Designing an antibody Fv against ribosomal protein uL18

The target is uL18, a protein of the large ribosomal subunit, from Candidatus Daviesbacteria; the sequence used may be a single domain of it. Its binding site consists mostly of loops, bordered by parts of strands and helices.

Target sequence: MKIRKRIVGTEKSPRLSVFRSSKHIYAQIIDDSQGKTLVSVSDLTISGKKTEKAYAVGKKLAEKAVKKKITEVIFDRGGFLYHGRITELAKGAREGGLKF

Starting heavy-chain and light-chain variable domains: VH: EVQLVESGGGLVQPKGSLKLSCAASGFTFSSYYMNWVRQAPGKGLEWVARIDDKTYNYATYYADSVKDRFTISRDDSQSMLYLQMNNLKTEDTAMYYCVRLNVGSVDDPDPPPFDYWGQGTLVTVSA VL: DIQMTQSTSSLSASLGDRVTISCRASQDIDDDLNWYQQKPDGTVKVLIYYTDKLHSGVPSRFSGSGSGTDYSLTISNLEQEDIATYFCQQVFKIPYTFGGGTKLEIK

The predicted pose of the binder on its target:
């Protein structure tokens, strides 16, 4: 039996996964049971400061998720520290209607 | 009072093995990532390894200089961090520090990372 | 790997002085920069985290600034207990690399 990563999303609480580079931030909501991305958003087409864009990415992701009746997620910071753009994305996601 | 107390350092020959321990107290050990950082005599600091908490299935990460020779591990029930060092080289001679990493959470964002350091334990690798 | 450079390895100053220690990253580290104090006895403590945030219990005469690749630590009104070696560290990505250190001495 192989040991898998502990943060695994389910059908009822899919995984909100975050990735960031020096310039950009990306978020997606994944149903790990199916290996399927349900929603994704990036800051590639958003204007503003990095932190403002991170907040907007989180909020937009949440709004898309809520339209698909996804309201509870497991937040997966992906090895990044809860700081800066990761924190702003989480704030936006909560204000957009996601519970975590 | 957060305390990190390293032990297990000593004199060892090249290609030998040594296991370091760090006893943690004063905080919920299982909620933190843990690291080893080393400092060769008269030199700067070098990050060595990290081990995550249970949420990330205790994932481990290593500096290239020690990968495949060192193994970081933890025992949450005893609040202990370990570093198994195999195939030791003279360049592994250093003071080894146990360091706590506060990764934060949605409800407690922006905590200081690497916020508490032990006093260190000295490893000398000499023919 | 991200290289961290502290161009000044040793710095001498008088009590009451204002000193500035520089740190440069080989790439943009998005303000993920910490400062540590290592006392002569080897004790290491975090002073500043995420560029400009002061750790609890650290005197307000310590401050940090910078962005992108260029960062600095400022100590105003230098005191005797500030004799130490100061290290910067990036925490943007593994491996978490440190600068070479700046040793501060009192003349």
């Amino acid at each position: 039996m192989k040991i898998r990563k502990r943060i695994v999303g389910t059908e009822k609480s899919p995984r909100l996964s975050v990735f960031r580079s020096s310039k950009h931030i990306y978020a997606q909501i994944i149903d790990d049971s199916q290996g399927k991305t349900l929603v994704s958003v990036s800051d590639l087409t958003i204007s503003g400061k990095k932190t403002e864009k991170a907040y907007a990415v989180g909020k937009k992701l949440a709004e898309k998720a809520v339209k698909k009746k996804i309201t509870e997620v497991i937040f997966d910071r992906g090895g990044f520290l809860y700081h800066g753009r990761i924190t702003e994305l989480a704030k936006g996601a909560r204000e957009g209607g996601l519970k975590f | 009072e957060v305390q990190l107390v390293e032990s297990g350092g000593g004199l060892v020959q090249p290609k030998g093995s040594l296991k370091l321990s760090c006893a943690a107290s004063g905080f919920t050990f299982s909620s933190y990532y843990m690291n080893w950082v080393r400092q060769a005599p008269g030199k700067g600091l070098e990050w060595v390894a990290r081990i995550d908490d249970k949420t990330y299935n205790y994932a481990t990460y290593y500096a290239d200089s020690v990968k495949d020779r060192f193994t970081i591990s933890r025992d949450d029930s005893q609040s202990m961090l370990y570093l198994q060092m195999n195939n030791l080289k003279t360049e592994d001679t250093a003071m080894y520090y146990c360091v706590r990493l506060n990764v934060g959470s949605v409800d407690d964002p922006d905590p200081p990372p690497f916020d508490y350091w032990g006093q260190g334990t000295l490893v000398t690798v000499s023919a | 790997d991200i290289q961290m450079t502290q161009s000044t390895s040793s710095l001498s100053a008088s009590l009451g002085d204002r000193v500035t220690i520089s740190c440069r990253a080989s790439q943009d580290i998005d303000d993920d920069l910490n400062w540590y104090q290592q006392k002569p006895d080897g004790t290491v403590k975090v002073l500043i985290y995420y560029t400009d945030k002061l750790h609890s219990g650290v005197p307000s005469r310590f401050s940090g600034s910078g962005s992108g690749t260029d960062y600095s630590l400022t100590i105003s009104n230098l005191e005797q207990e500030d004799i130490a070696t100061y290290f910067c560290q990036q925490v943007f990505k593994i491996p978490y690399t440190f600068g070479g250190g700046t040793k501060l001495e009192i003349k």

Residues are numbered sequentially along each chain, not by an antibody numbering scheme. All structures and binding outcomes here are computed, not measured. Each variant is compared with the parent sequence, meaning the best design so far.

1. Our model suggests that heavy-chain R50S, Y56R and V103L together severely hinder recognition of the target. No reliable complex is predicted. In the parent, heavy-chain Arg50 grazes target Gly79, Val103 lies against target Arg77 and Leu81, and Tyr56 in CDR-H2 packs on target Lys5, Ile7 and Arg77 while hydrogen bonding to Asp76 and the Arg77 backbone. Arginine at 56 would bring positive charge into basic surroundings, a plausible liability, though any of the replacements could be responsible.

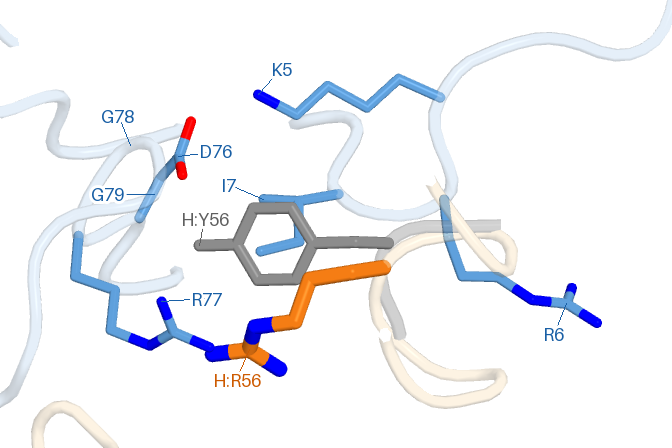
Heavy-chain Y56R laid onto the parent's pose near target Lys5, Ile7, Asp76 and Arg77, with the old side chain gray, the new one orange and target residues blue. Only one of the repeated predictions is pictured each time, with dashes for its possible hydrogen bonds; the description keeps to bonds found in a majority of the models.

2. Predicted affinity following heavy-chain S105T and D110P with light-chain Y50D is far lower, and no dependable pose emerges. Heavy-chain Ser105 only brushes target Tyr82, but Asp110 in CDR-H3 pairs its backbone with that residue and hydrogen bonds to target His83 and the Gly84 backbone. Proline lacks both the carboxylate and the backbone NH. Light-chain Y50D also removes a ring that rests on target Leu81 and His83, so the cause is ambiguous.

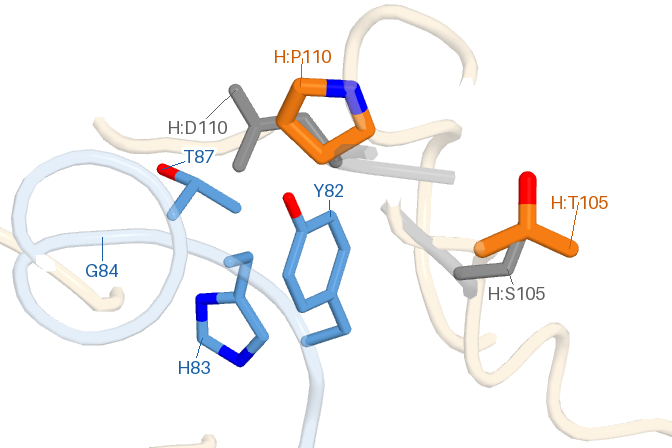
Heavy-chain D110P and S105T beside target Tyr82, His83, Gly84 and Thr87.

3. Consider heavy-chain S105T alone. It makes no appreciable difference to predicted binding. Threonine, like serine, only skims target Tyr82, so its extra methyl group seems to have little to do. This points to the other replacements as the source of the loss in variant 2.

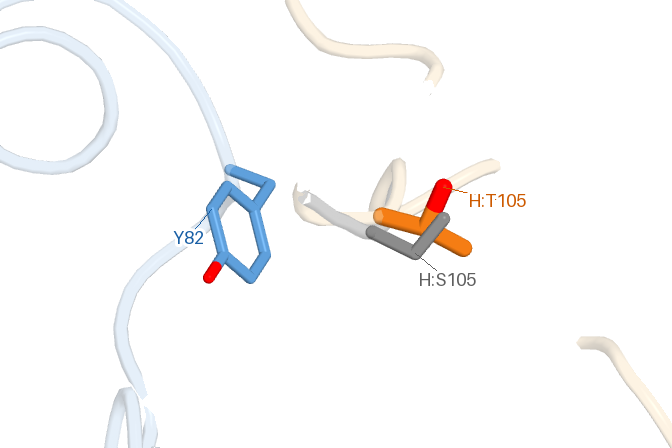
Heavy-chain S105T next to target Tyr82.

4. Heavy-chain D110V, placed in the parent sequence, shifts predicted binding unfavorably, and the complex cannot be modelled with confidence. Valine retains a backbone NH but has no polar side chain to offer target His83. Because this replacement stands alone, it shows that the aspartate matters, probably through its hydrogen bonding.

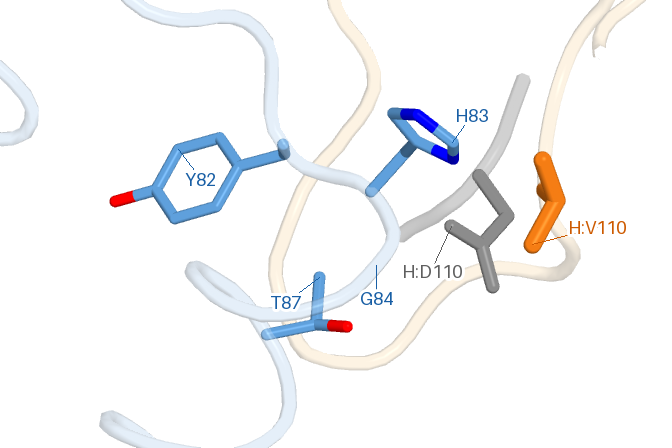
Heavy-chain D110V beside target Tyr82, His83 and Gly84.

5. Our model suggests that heavy-chain G104A with S105K greatly impairs recognition. No trustworthy pose results. Both original CDR-H3 residues have only glancing contact with target Tyr82, so the contacts do not explain the loss. The loop may need glycine's flexibility, or lysine may be unwelcome near a basic surface.

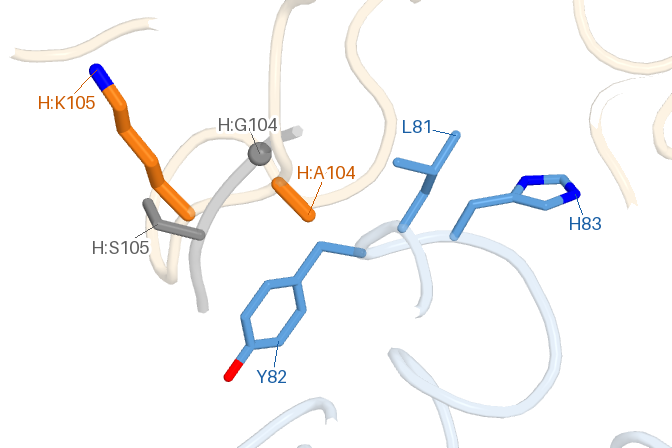
Heavy-chain G104A and S105K laid onto the parent's pose near target Leu81, Tyr82 and His83.

6. Computed affinity following heavy-chain T55S, N57K and D110H falls steeply, leaving the pose uncertain. In the parent, heavy-chain Thr55 packs on target Ile7, while Asn57 lies against target Arg4 and Lys5 and hydrogen bonds to the Arg4 backbone. Serine offers less surface, and lysine could be repelled. Losing heavy-chain Asp110 is already known to be costly in the model, but the contributions cannot be separated.

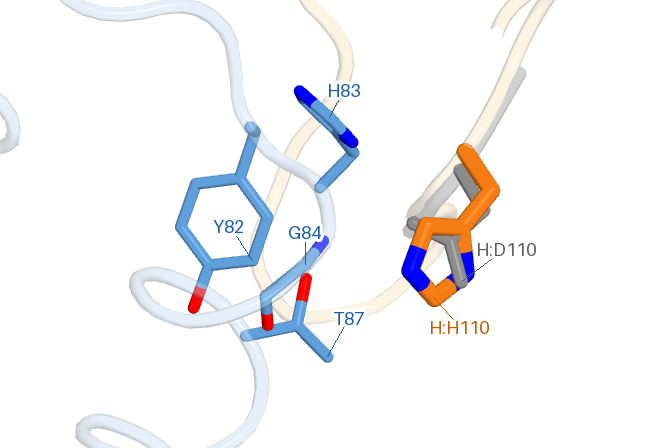
Heavy-chain D110H beside target Tyr82, His83 and Gly84.

7. Take heavy-chain Y33L with light-chain D28E. The pair helps predicted binding and becomes the new parent sequence. In CDR-H1, Leu33 gives up the tyrosine's hydrogen bond and most of its packing with target Arg77. In CDR-L1, Glu28 keeps the salt bridge to target Lys50 but loses contact with Ser22. Heavy-chain Tyr56 gains packing on target Gly78, whereas heavy-chain Leu101 and Pro113 leave target Leu81 and Asp110 loses its bond to target Gly84. These changes do not readily explain the gain, and neither replacement can be credited alone.

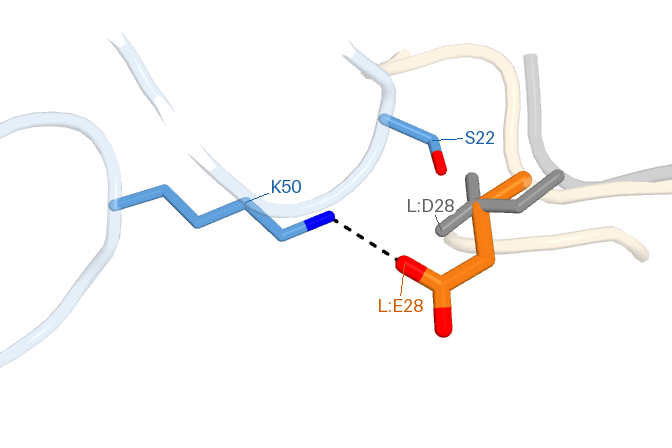
Light-chain D28E with target Ser22 and Lys50.

8. Light-chain V91I, introduced into the parent sequence, leaves predicted binding about where it was, and is not kept. Valine in CDR-L3 packs on target Leu81, whereas the larger isoleucine only grazes it. This contact appears to contribute little.

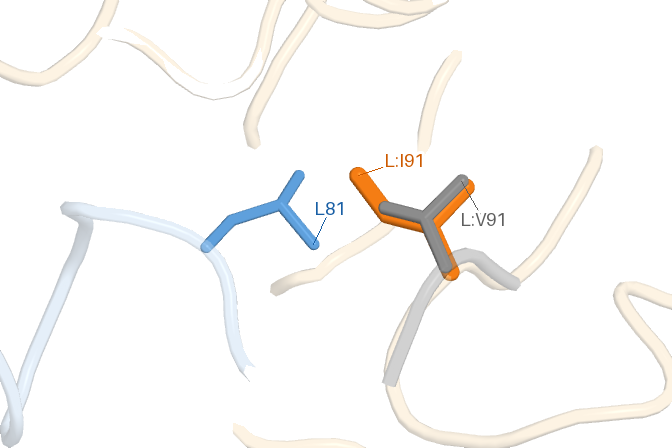
Light-chain V91I next to target Leu81.

9. Our model suggests that heavy-chain Y56D and S105K with light-chain F92D strongly hinder recognition. No credible complex is obtained. Heavy-chain Tyr56 had packed on target Ile7, Arg77 and Gly78, and light-chain Phe92 on target Arg20 and Ser22. Aspartate might seem suited to neighboring arginines, but it cannot supply a ring's broad surface. Heavy-chain Lys105, also present in variant 5, is another possible cause.

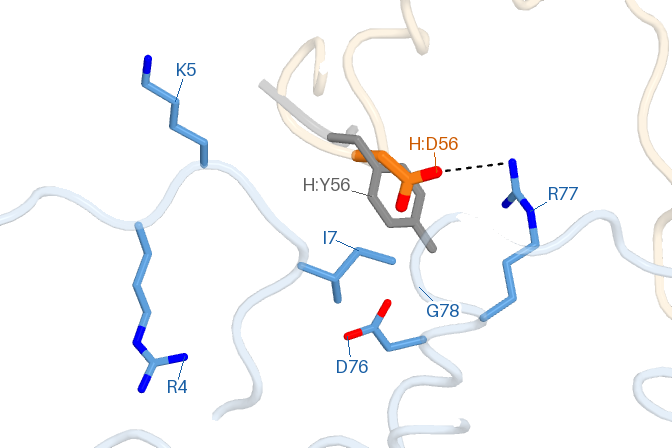
Heavy-chain Y56D near target Lys5, Ile7, Asp76, Arg77 and Gly78.

10. Predicted affinity following heavy-chain D107E and light-chain Q27W turns out lower. Heavy-chain Glu107 preserves the salt bridge to target Arg94, and light-chain Trp27, like the glutamine, makes only marginal contact with target Ser22. Heavy-chain Pro109, however, loses its packing on target Tyr82. The longer acid may displace CDR-H3, although an effect of the tryptophan cannot be excluded.

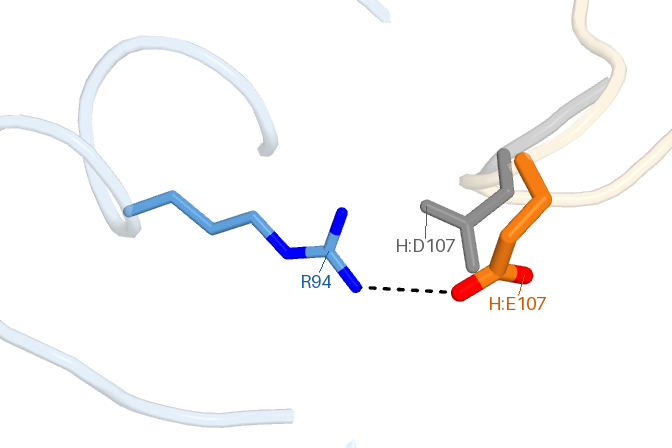
Heavy-chain D107E with target Arg94.

11. Consider heavy-chain V103I, V106I and D107R. Together they badly hurt predicted binding, and no pose is well supported. The isoleucines add bulk where heavy-chain Val103 meets target Arg77 and Leu81, and where Val106 meets target Phe75, Tyr82 and Phe100. D107R replaces the salt-bridge partner of target Arg94 with a like charge. That reversal is the most obvious suspect, but it is not tested alone.

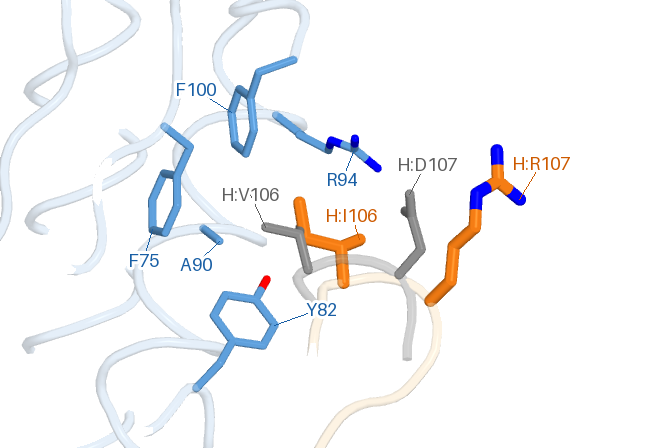
Heavy-chain V106I and D107R near target Phe75, Tyr82, Arg94 and Phe100.

12. Heavy-chain R50E, placed in the parent sequence, shifts modelled binding sharply for the worse. The arginine in CDR-H2 had only brushed target Gly79. Glutamate forms a salt bridge with target Arg77, as does heavy-chain Asp52, and light-chain Phe92 reaches target Ser21. But the binder moves: heavy-chain Thr55 and Tyr56 leave target Ile7, and Tyr56 loses its bond to target Asp76. The new charge pairs apparently do not repay the disruption.

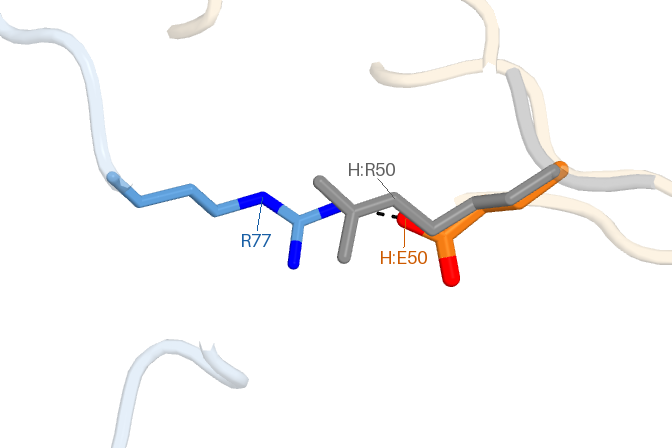
Heavy-chain R50E with target Arg77, the parent binder laid onto the variant's pose.

13. Our model suggests that light-chain Y50Q greatly weakens recognition. The pose can no longer be assigned reliably. The parent's tyrosine in CDR-L2 packs on target His83, and flexible glutamine probably cannot substitute for its flat ring. The same loss may have contributed to the outcome of variant 2.

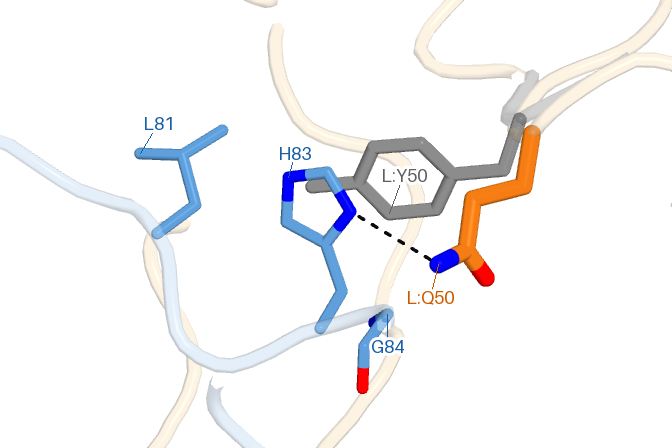
Light-chain Y50Q near target Leu81, His83 and Gly84.

14. Computed affinity following heavy-chain V103A is higher, and this variant becomes the parent sequence. Alanine gives up valine's packing on target Arg77 and Leu81 but keeps the backbone hydrogen bond with Tyr82. Heavy-chain Arg50 now bonds to the backbone of target Gly79, and heavy-chain Leu101 regains target Leu81. A smaller side chain seemingly lets its neighbors settle closer. This is consistent with the poor predictions for variants carrying leucine or isoleucine here, though those had other replacements.

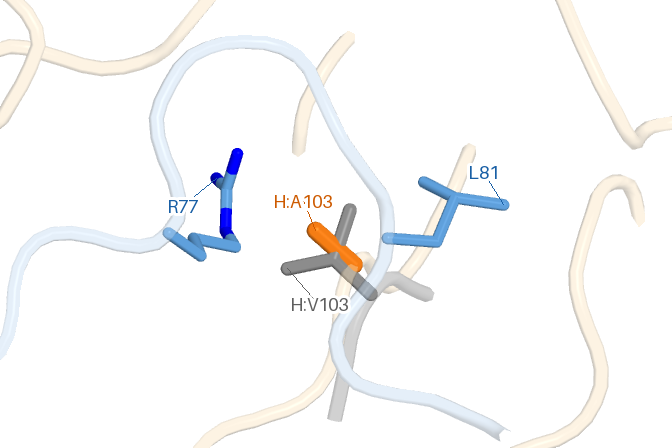
Heavy-chain V103A beside target Arg77 and Leu81.

15. Take heavy-chain S105T and V106I with light-chain K93Y. They improve predicted binding, and all are carried into the parent sequence. Heavy-chain Thr105 still only skims target Tyr82, while Ile106 adds target Ala90 to the valine's contacts with Phe75, Tyr82 and Phe100. Light-chain Tyr93 packs on target Phe80, where lysine had merely grazed target Arg20. Heavy-chain Asp52 gains a salt bridge to target Arg77, and light-chain Glu28 and Phe92 pick up target Ser22 and Ser21, respectively, although heavy-chain Tyr56 leaves target Gly78. Better nonpolar packing is a reasonable explanation, but the credit cannot be divided.

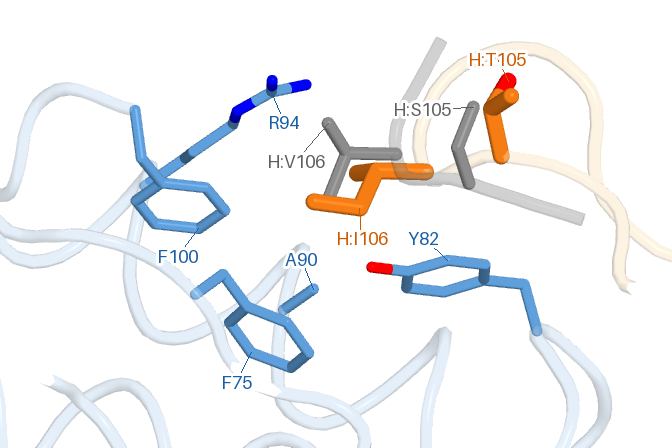
Heavy-chain V106I and S105T near target Phe75, Tyr82, Ala90 and Phe100.

16. Heavy-chain I106P with light-chain Y93G, introduced into the parent sequence, leaves predicted binding essentially unchanged, and the parent is retained. Heavy-chain Pro106 keeps target Tyr82 and Phe100 but loses Phe75 and Ala90. Light-chain Gly93 gives up target Phe80, and other light-chain contacts with target Ser21 and Ser22 lapse. The contacts do not explain this tolerance, which cautions against treating the packing gained in variant 15 as essential.

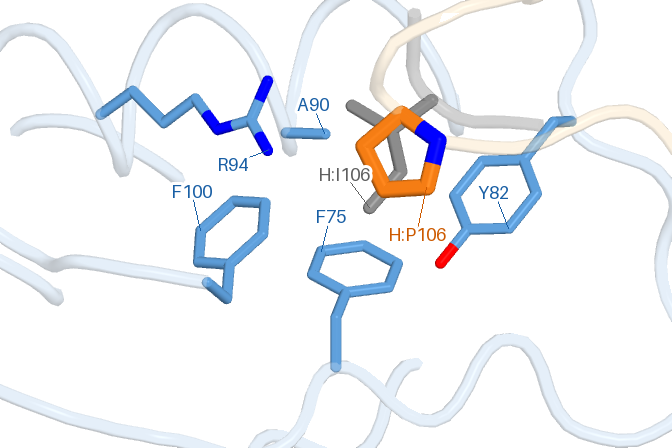
Heavy-chain I106P near target Phe75, Tyr82, Ala90 and Phe100.

17. Our model suggests that heavy-chain R50T hinders recognition. Despite lying near the like-charged target Arg77, the arginine packs on target Gly79 and hydrogen bonds to its backbone; threonine makes no consistent contact. Heavy-chain Leu33, Thr60 and Asp64 gain contacts with target Arg77, Lys5 and Met1, respectively. However, heavy-chain Tyr56 loses its bond to the target Arg77 backbone, heavy-chain Ile106 leaves target Phe75, and light-chain Phe92 leaves target Ser22. Together with variant 12, this suggests that the arginine helps hold the binder in position.

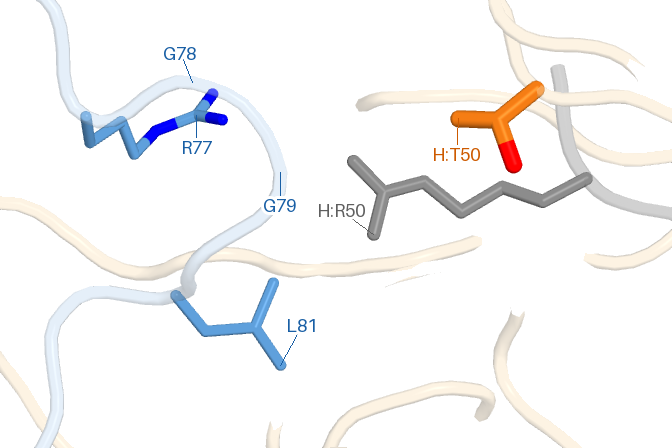
Heavy-chain R50T near target Arg77, Gly78 and Gly79.

18. Predicted affinity following light-chain F92S and Y93N is about the same, so the parent sequence stands. Ring packing on target Arg20, Ser21, Ser22 and Phe80 gives way to hydrogen bonds from both new residues to Arg20, and the backbone bond from position 92 persists. Light-chain Gln27 and Glu28 lose their bonds to target Ser22, and heavy-chain Tyr61 leaves target Ile3. The new polar contacts may offset these losses.

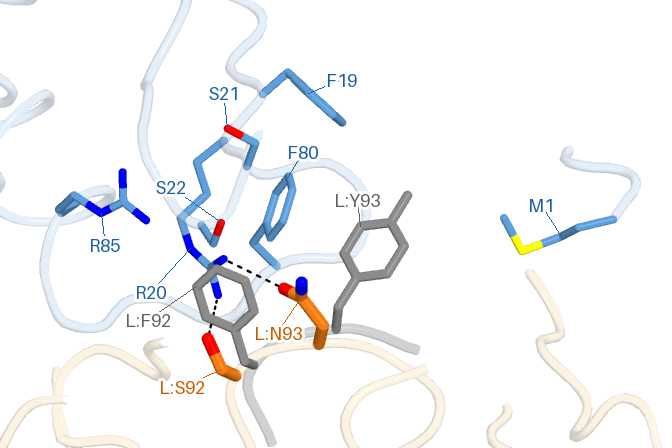
Light-chain F92S and Y93N near target Arg20, Ser21, Ser22 and Phe80.

The best design is variant 15, which carries heavy-chain Y33L, V103A, S105T and V106I with light-chain D28E and K93Y. Its interface is modelled with confidence, and its predicted binding is far better than that of the starting design.

Final sequence: VH: EVQLVESGGGLVQPKGSLKLSCAASGFTFSSYLMNWVRQAPGKGLEWVARIDDKTYNYATYYADSVKDRFTISRDDSQSMLYLQMNNLKTEDTAMYYCVRLNAGTIDDPDPPPFDYWGQGTLVTVSA VL: DIQMTQSTSSLSASLGDRVTISCRASQEIDDDLNWYQQKPDGTVKVLIYYTDKLHSGVPSRFSGSGSGTDYSLTISNLEQEDIATYFCQQVFYIPYTFGGGTKLEIK

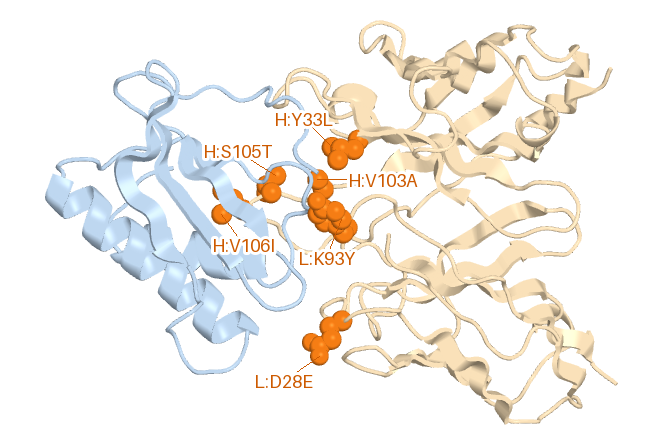
The whole final complex, with the target pale blue, the binder pale orange and side chains that differ from the start as orange spheres.

The predictions favor a binder anchored on the target loop from Arg77 to His83. Heavy-chain positions 103 and 110 pair their backbones with target Tyr82, with small alanine preferred at 103 and aspartate at 110. Target His83 is best served by that aspartate and the aromatic ring of light-chain Tyr50. Heavy-chain Arg50 is favored at target Gly79, and Tyr56, though never replaced alone, provides broad contact with target Ile7 and Arg77.

Around this center, the best model pairs acids with basic residues: heavy-chain Asp52 with target Arg77, heavy-chain Asp107 with target Arg94, and light-chain Glu28, Asp30 and Asp32 with target Lys50, Arg85 and Arg20. A nonpolar residue at heavy-chain 106 suits the patch around target Tyr82 and Phe100, while light-chain 92 and 93 accept either rings or small polar side chains.

The predictions argue against replacing heavy-chain Arg50, heavy-chain Asp110 or light-chain Tyr50, and against gaining a salt bridge at the expense of the pose. Less certainly, since the evidence comes from combined replacements, they discourage bulk at heavy-chain 103 and new positive charges in the heavy-chain loops facing this basic surface.